# Nanobody variants against a lipocalin-like protein

The target is a lipocalin-like domain-containing protein from Gemmatimonadota, possibly a single domain of it. Its site combines nonpolar strand residues with neighbouring loops. All structures and outcomes here are computed, and none comes from a laboratory measurement.

Target: MRRYVAALALSALSALACAKKEQPAADSAAMAPAPAAMTDADFSGTWTGMAKLAGTDSVIAHWTQVCGGGTCLGTSVEAPDTVKSTYAIEADSSHGVTSPYVDKAMGGARVVDHWIARVSGGTVQGHGWFVLADKPDSVVARYTFEGTRK

Starting nanobody: QVQLQESGGGLVQAGGSLRLSCAASGRTSGVKITGWFRQAPGKEREFVAAVLLRSGSTYYADSVKGRFTISRDNAKNTVFLQMNSLKPEDTAVYYCAGTKAKFFVISEDLYAYWGKGTQVTVSS

A model of the two together, with the target as the first chain:
């Protein structure tokens, strides 16, 4: 017998107020709907923000992205050429990948940028990584990003 | 046109320390970041640490954080790797490398300039 079942059923009371993770407790599960999936309408639009090298406060890009219908066109102050990415929305996030391009901030390396984004209201945040265009298993750098709808 | 030369490798007991130096010469003005890579026998060369030469900001692989310190002396065109609390798994040839990239990169393919390497052997 799970003695915690009584405590668990009682503790579902306290976890609902503070928890970010979802708990499928039967008696209270009907009161907490599943998080809404992100739609293309949620992600479409013009976003601006910045990226930081992962694990640091070092800003590596001030970016703008115009997204919708599975495509983003992006620029940055640091690498102003327009770069196209394609994305798919899966559950609560957008998963994107660029066409190969030459990145002047990386010494002219030819790279592909992968990113995973989540939106909430007028904000977007996530993380990404660059790989070499001719060595897709070779991660060059990892970053985090945040931004707002323009 | 950039030459990098490592020094300071050798044999050390586990728990010991070594300090590696990387002296740069030639046309160094395009190099923004100097880093260290290492290659253990039978393994791929891996990123260890890097320093932004202008600011002195540093970046470390997780396996060396807290044990290794990278620094630079721009007046001498020299970068240092202080290696403390050495472990047998730190045994490798250590390479100094330079890149024109404007932020830290961990792939060796973005480092255009390389030293010949210096052996570090950590015994039990």
């Amino acid at each position: 017998m799970r003695r915690y079942v009584a405590a668990l059923a009682l503790s579902a009371l306290s976890a609902l107020a503070c928890a970010k993770k979802e708990q499928p407790a039967a008696d209270s599960a009907a009161m907490a709907p599943a998080p809404a999936a992100m739609t293309d309408a949620d992600f479409s639009g013009t976003w601006t923000g910045m990226a930081k090298l992962a694990g640091t406060d070092s800003v590596i890009a001030h970016w703008t992205q115009v997204c919708g219908g599975g495509t983003c066109l992006g620029t940055s102050v640091e690498a102003p050429d327009t770069v196209k990415s394609t994305y798919a929305i899966e559950a609560d996030s957008s998963h994107g990948v660029t066409s190969p391009y030459v990145d002047k901030a990386m010494g002219g390396a030819r790279v592909v940028d992968h990113w995973i984004a989540r939106v909430s209201g007028g904000t977007v945040q996530g993380h990404g990584w660059f790989v070499l265009a001719d060595k897709p298993d070779s991660v060059v750098a990892r970053y985090t990003f945040e931004g707002t709808r323009k | 046109q950039v030459q990098l030369q490592e020094s300071g490798g050798g044999l050390v007991q586990a728990g010991g320390s070594l300090r590696l130096s990387c002296a740069a010469s030639g046309r160094t003005s395009g190099v923004k970041i100097t880093g260290w890579f290492r290659q253990a026998p039978g393994k791929e060369r891996e990123f260890v640490a890097a320093v932004l030469l202008r600011s002195g900001s540093t970046y470390y692989a997780d396996s060396v954080k807290g044990r290794f310190t990278i620094s630079r002396d721009n007046a001498k065109n020299t970068v240092f790797l202080q290696m403390n609390s050495l472990k047998p798994e730190d045994t490798a040839v250590y390479y100094c490398a330079g890149t024109k990239a404007k932020f830290f990169v961990i792939s060796e393919d973005l480092y255009a300039y390389w030293g010949k390497g210096t052996q570090v052997t950590v015994s039990s």

Numbering is sequential along each chain, with no antibody scheme. The nanobody's CDR3 lies across target L53, I60, A105, M106, A109, L132 and V140, and forms backbone hydrogen bonds with A105 and V140. Swapped residues are always the binder's, and the residues they touch are the target's. Each variant is built on and compared with the incumbent, the best design so far.

## F104→Y and L110→Q

F104 rests on L53, and L110 on M106, A109, L132 and V140. The prediction is that the pair weakens binding. No reliable pose emerges, perhaps because both swaps bring polar groups to nonpolar surfaces.

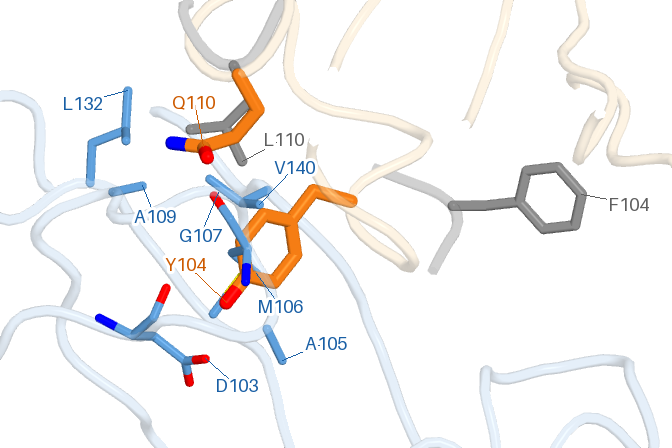
F104→Y and L110→Q on the earlier pose near target M106, L132 and V140, with old side chains gray, new ones orange and target residues blue. Each close-up shows one of several predicted models, with close polar atoms joined by dashes; only those that persist from model to model count as bonds in the text.

## F103→L and D109→E

F103 covers I60, A105 and M106, while D109 touches L132 and forms a salt bridge with K135. The model estimates diminished binding. Placement is uncertain; leucine may cover less surface, or the longer glutamate may misalign the bridge.

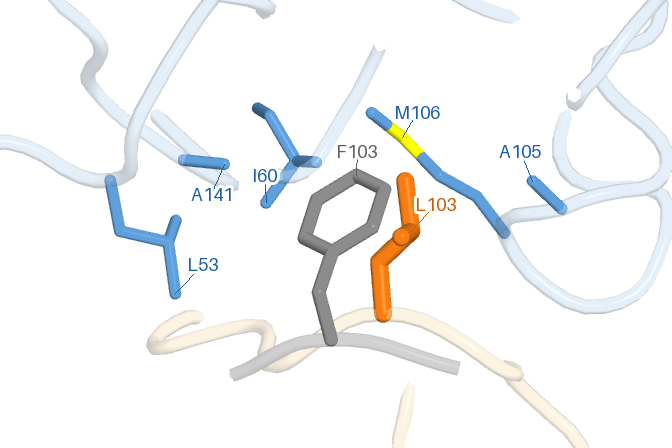
F103→L near target I60, A105 and M106.

## S107→F and L110→W

S107 hydrogen-bonds to S138 and touches V140, which is also part of L110's patch. These swaps are expected to hurt binding badly. The complex is poorly defined. Phenylalanine lacks serine's hydroxyl, and two bulky side chains could crowd V140.

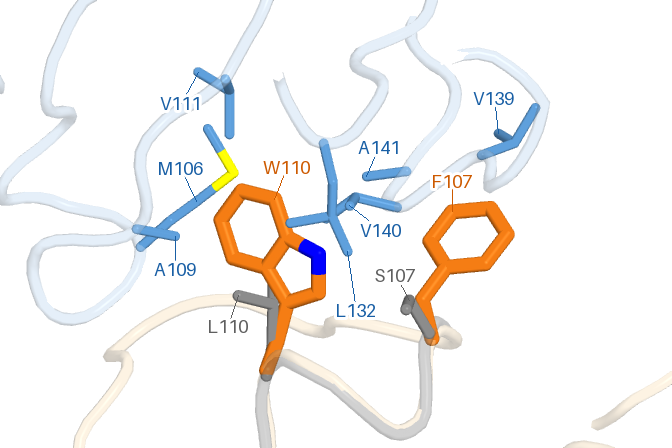
S107→F and L110→W on the earlier pose near target L132, V139 and V140.

## A101→V and L110→V

A101 and L110 both touch M106. Predicted binding is weaker with the two valines, and no dependable pose results. Branching at 101 may crowd M106, or shortening 110 may cost contact.

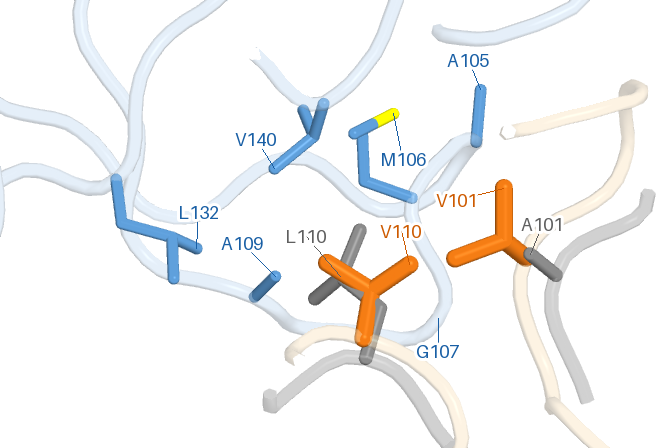
A101→V and L110→V near target M106, A109 and V140.

## K102→R and L110→V

K102 lies against A105, their backbones hydrogen-bonded, and L110 sits on its nonpolar patch. The model estimates a large boost in binding, and this variant becomes the incumbent.

R102 keeps the A105 contacts and adds a hydrogen bond to the backbone of E78, plausibly helped by arginine's reach. V110 retains only M106 and V140. Valine at 110 is evidently tolerated, which casts suspicion on A101→V in the previous variant, but neither swap here is tested alone.

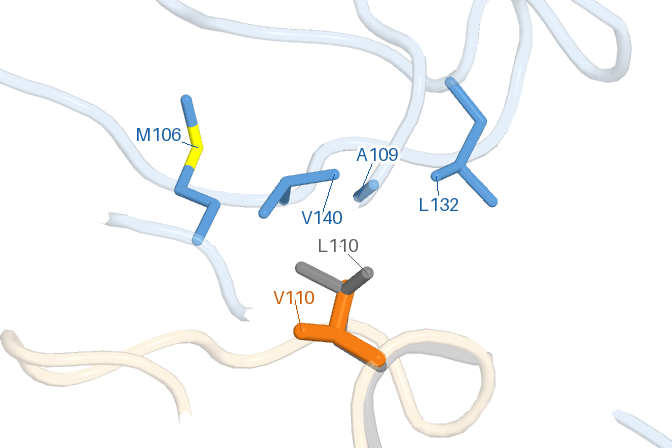
L110→V near target M106, A109, L132 and V140.

## R102→K and I106→T

R102 links to A105 and E78. In the incumbent, I106 leans on V139 and shares a backbone hydrogen bond with V140. The pair is predicted to hurt binding severely, and no clear pose forms. Reversing the arginine swap or placing a hydroxyl against V139 could be responsible.

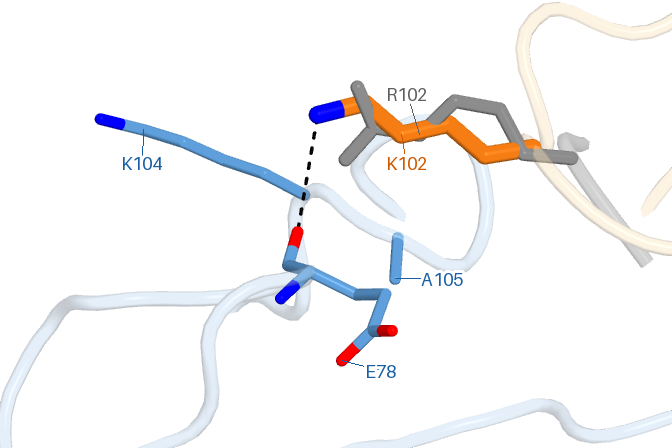
R102→K near target E78, K104 and A105.

## F103→Y and E108→I

F103 sits on I60, A105 and M106, whereas E108 has no lasting contact. The prediction is much weaker binding, with placement unresolved. Tyrosine's hydroxyl may be buried without a partner, or isoleucine may disturb an exposed part of the loop.

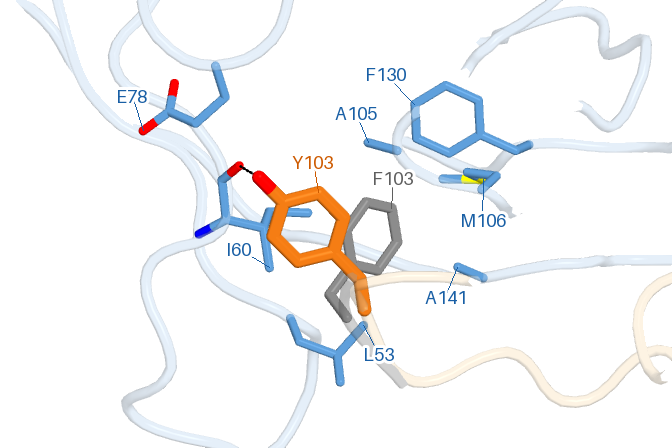
F103→Y near target I60, A105 and M106.

## I106→A and E108→Y

I106 engages V139 and V140, and E108 is free of the target. Estimated binding drops sharply. The pose shifts, neither new residue holds a contact, and binder Y59 leaves target L53 and T56. Truncating I106 may release an anchor, although the tyrosine could contribute.

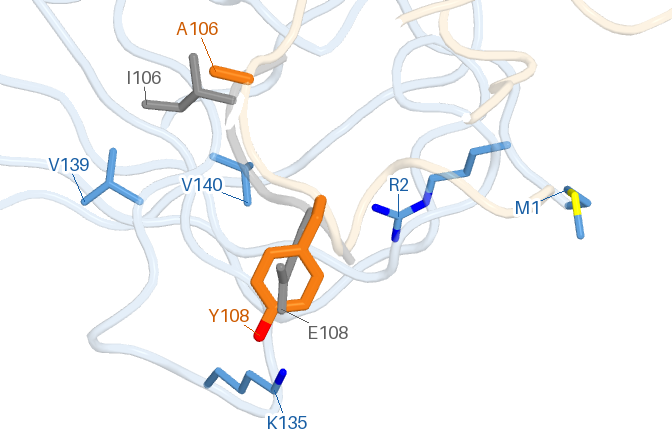
I106→A and E108→Y near target K135, V139 and V140.

## A101→Y and E108→L

A101 touches M106, while E108 has no regular partner. This combination is expected to hurt binding greatly and gives no trustworthy pose. Tyrosine may be too large beside M106. However, every swap tried at 108 also removes its charge, which could itself matter.

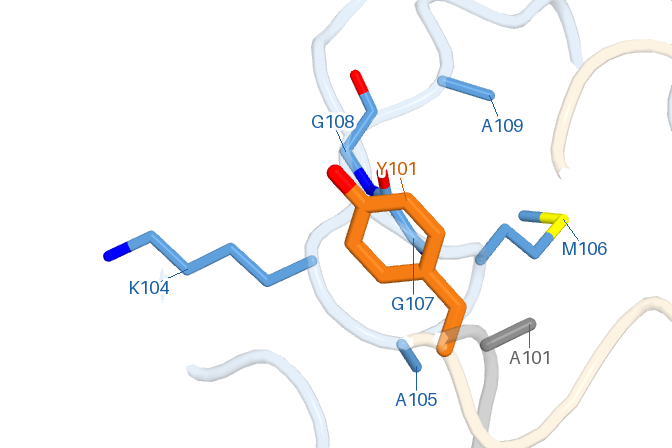
A101→Y on the earlier pose near target A105, M106 and G107.

## F104→L and V105→S

F104 contacts L53, and V105 contacts V140. Predicted binding is far weaker, and the binder's position is uncertain. Serine probably matches V140 poorly, though the effect of leucine cannot be separated.

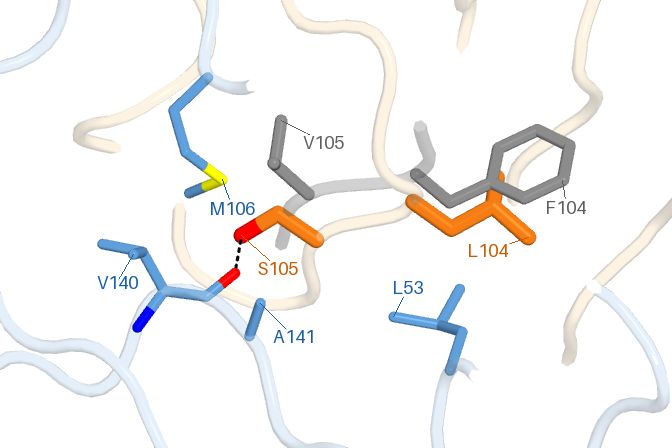
F104→L and V105→S near target L53, V140 and A141.

## V31→I and L52→E

V31 in CDR1 and L52 in CDR2 make no persistent contact. The model estimates a boost in binding, so both swaps enter the incumbent. Neither new residue settles against the target, and the contacts do not explain the gain.

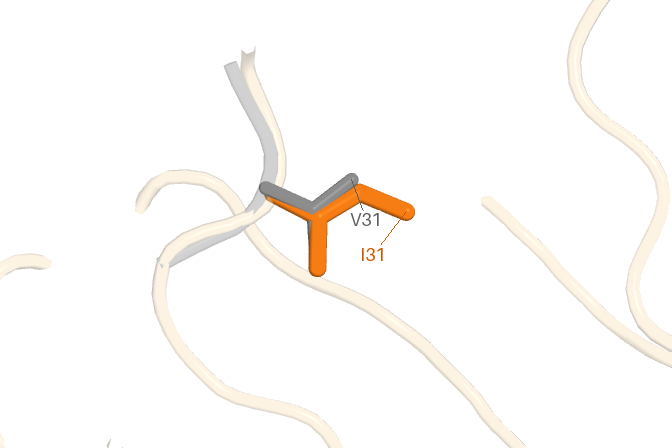
V31→I, with the old binder laid onto the new pose and no target residue close enough to draw.

## K100→Q and I106→Y

K100 rests against G107, and I106 holds V139 and V140. These swaps are predicted to hurt binding heavily. No convincing pose appears. Tyrosine may fit poorly where a branched aliphatic chain sat, or the lysine's charge may be missed.

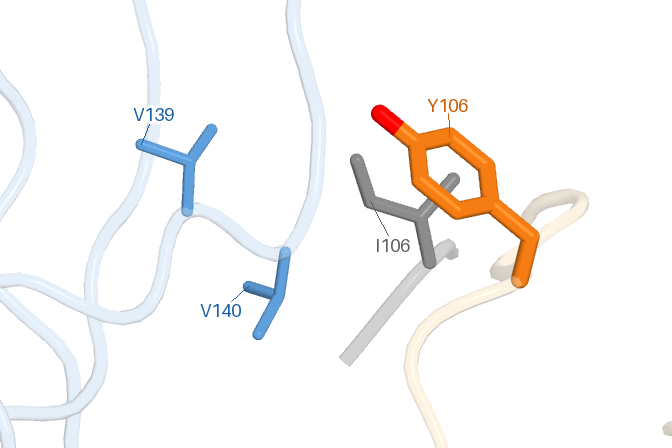
I106→Y near target V139 and V140.

## A101→F and R102→D

A101 touches M106. R102 holds A105, though its E78 bond is absent in this incumbent. The prediction is a steep loss of binding, without a settled pose. Phenylalanine may crowd M106, and aspartate brings a negative charge near the acidic E78.

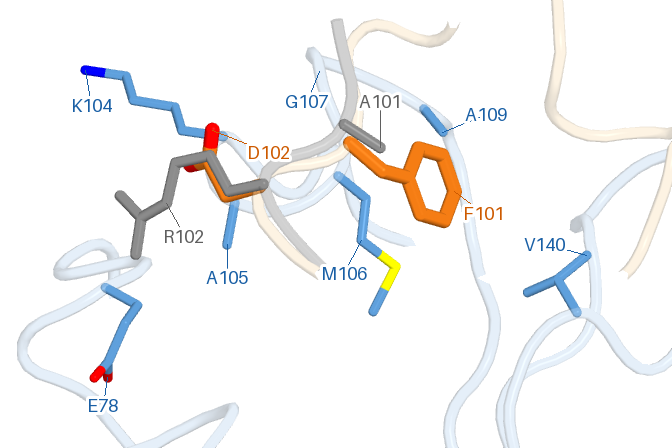
A101→F and R102→D near target E78, A105 and M106.

## Y59→H and R102→Q

Y59 in CDR2 lies on L53 and T56, and R102 on A105. The model estimates diminished binding. Q102 preserves the A105 contacts, but H59 only grazes L53 and loses T56. The smaller ring is a plausible cause, as is the lost charge at 102.

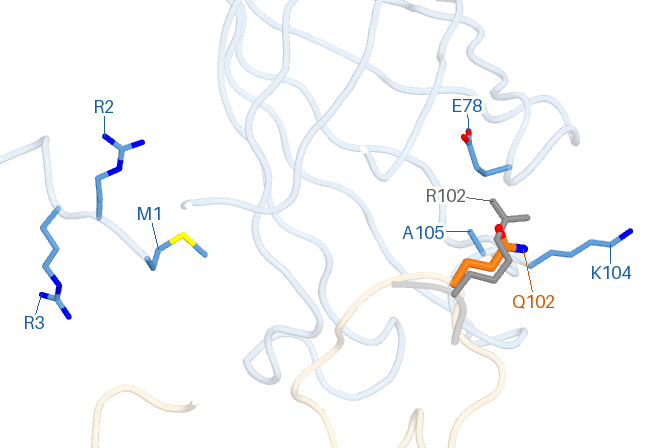
R102→Q near target E78, K104 and A105.

## R102→K and I106→T, with I31 and E52 present

R102 still holds A105, and I106 still engages V139 and V140. On this background too, the pair is expected to hurt binding severely.

K102 keeps A105 and even bonds to the E78 backbone, so that link does not require arginine. T106 loses V139 and the backbone bond, merely brushing V140. Binder F104 and V105 also lose their contacts with L53 and V140, respectively. The damage clusters around 106, suggesting that threonine is the main cause.

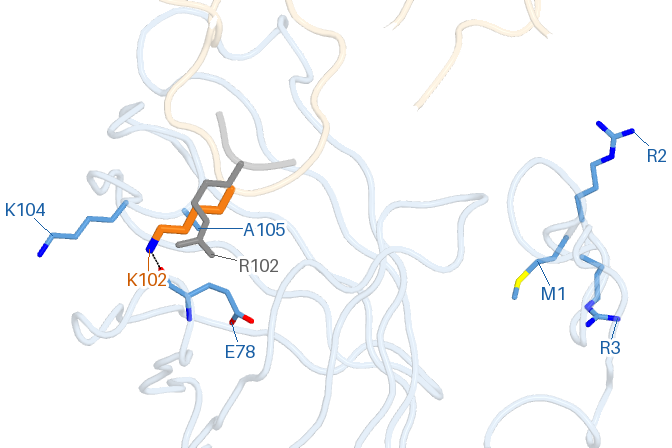
R102→K near target E78, K104 and A105.

## G30→S and F104→I

G30 in CDR1 has no stable contact, and F104 rests on L53. The prediction is that binding strengthens, and both swaps are kept. S30 stays clear of the target, while I104 only skims L53 and A141. The contacts offer no clear explanation, but an aromatic ring at 104 appears dispensable.

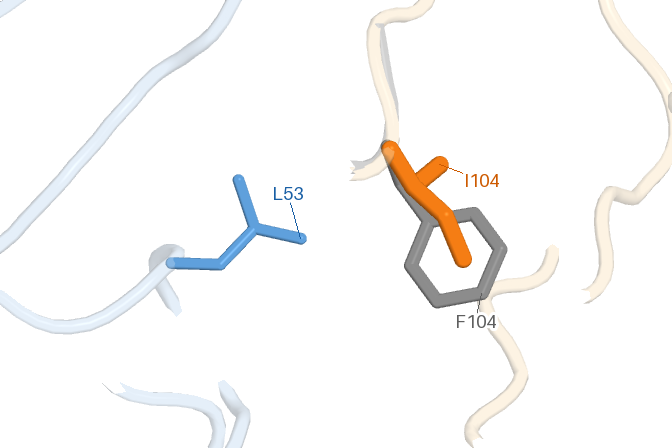
F104→I near target L53.

## The resulting design

The best design carries G30→S, V31→I, L52→E, K102→R, F104→I and L110→V. Its predicted binding is far stronger than the starting nanobody's, and its interface is modelled with confidence. The R102 bond to target E78 is present again, while V110 no longer makes a steady contact.

Final nanobody: QVQLQESGGGLVQAGGSLRLSCAASGRTSSIKITGWFRQAPGKEREFVAAVELRSGSTYYADSVKGRFTISRDNAKNTVFLQMNSLKPEDTAVYYCAGTKARFIVISEDVYAYWGKGTQVTVSS

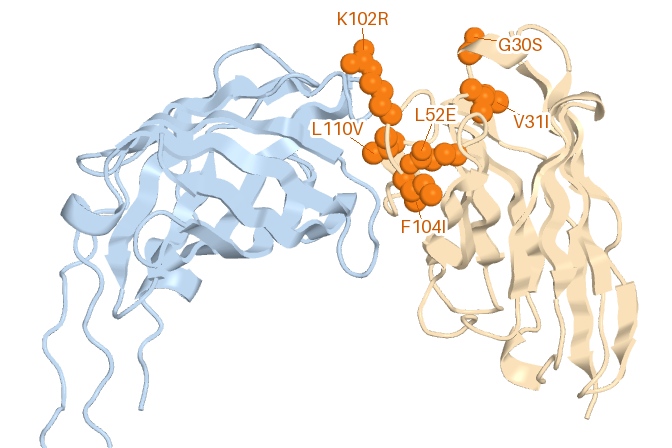
The final complex, with the target pale blue, the binder pale orange and side chains that differ from the start as orange spheres.

## What the target wants

The predictions favor a CDR3 held by two backbone hydrogen bonds, from binder R102 to target A105 and from binder I106 to target V140. Between them, they favor nonpolar side chains: F103 on I60, A105 and M106, V105 on V140, and I106 on V139. Position 101 appears to need a small residue beside M106, and 102 a long, basic one.

At the margins, the favored design retains binder Y59 on target L53 and T56, K100 against G107, S107 bonded to S138, and D109 paired with K135. Binder positions 104 and 110 accept smaller branched side chains.

Because swaps come in pairs, single-position advice remains an inference. The predictions argue against bulk at 101, 107 or 110, polar groups at 103 or 105, an acid at 102, hydrophobic replacements for E108 and, most consistently, replacing I106 with a smaller, polar or aromatic residue.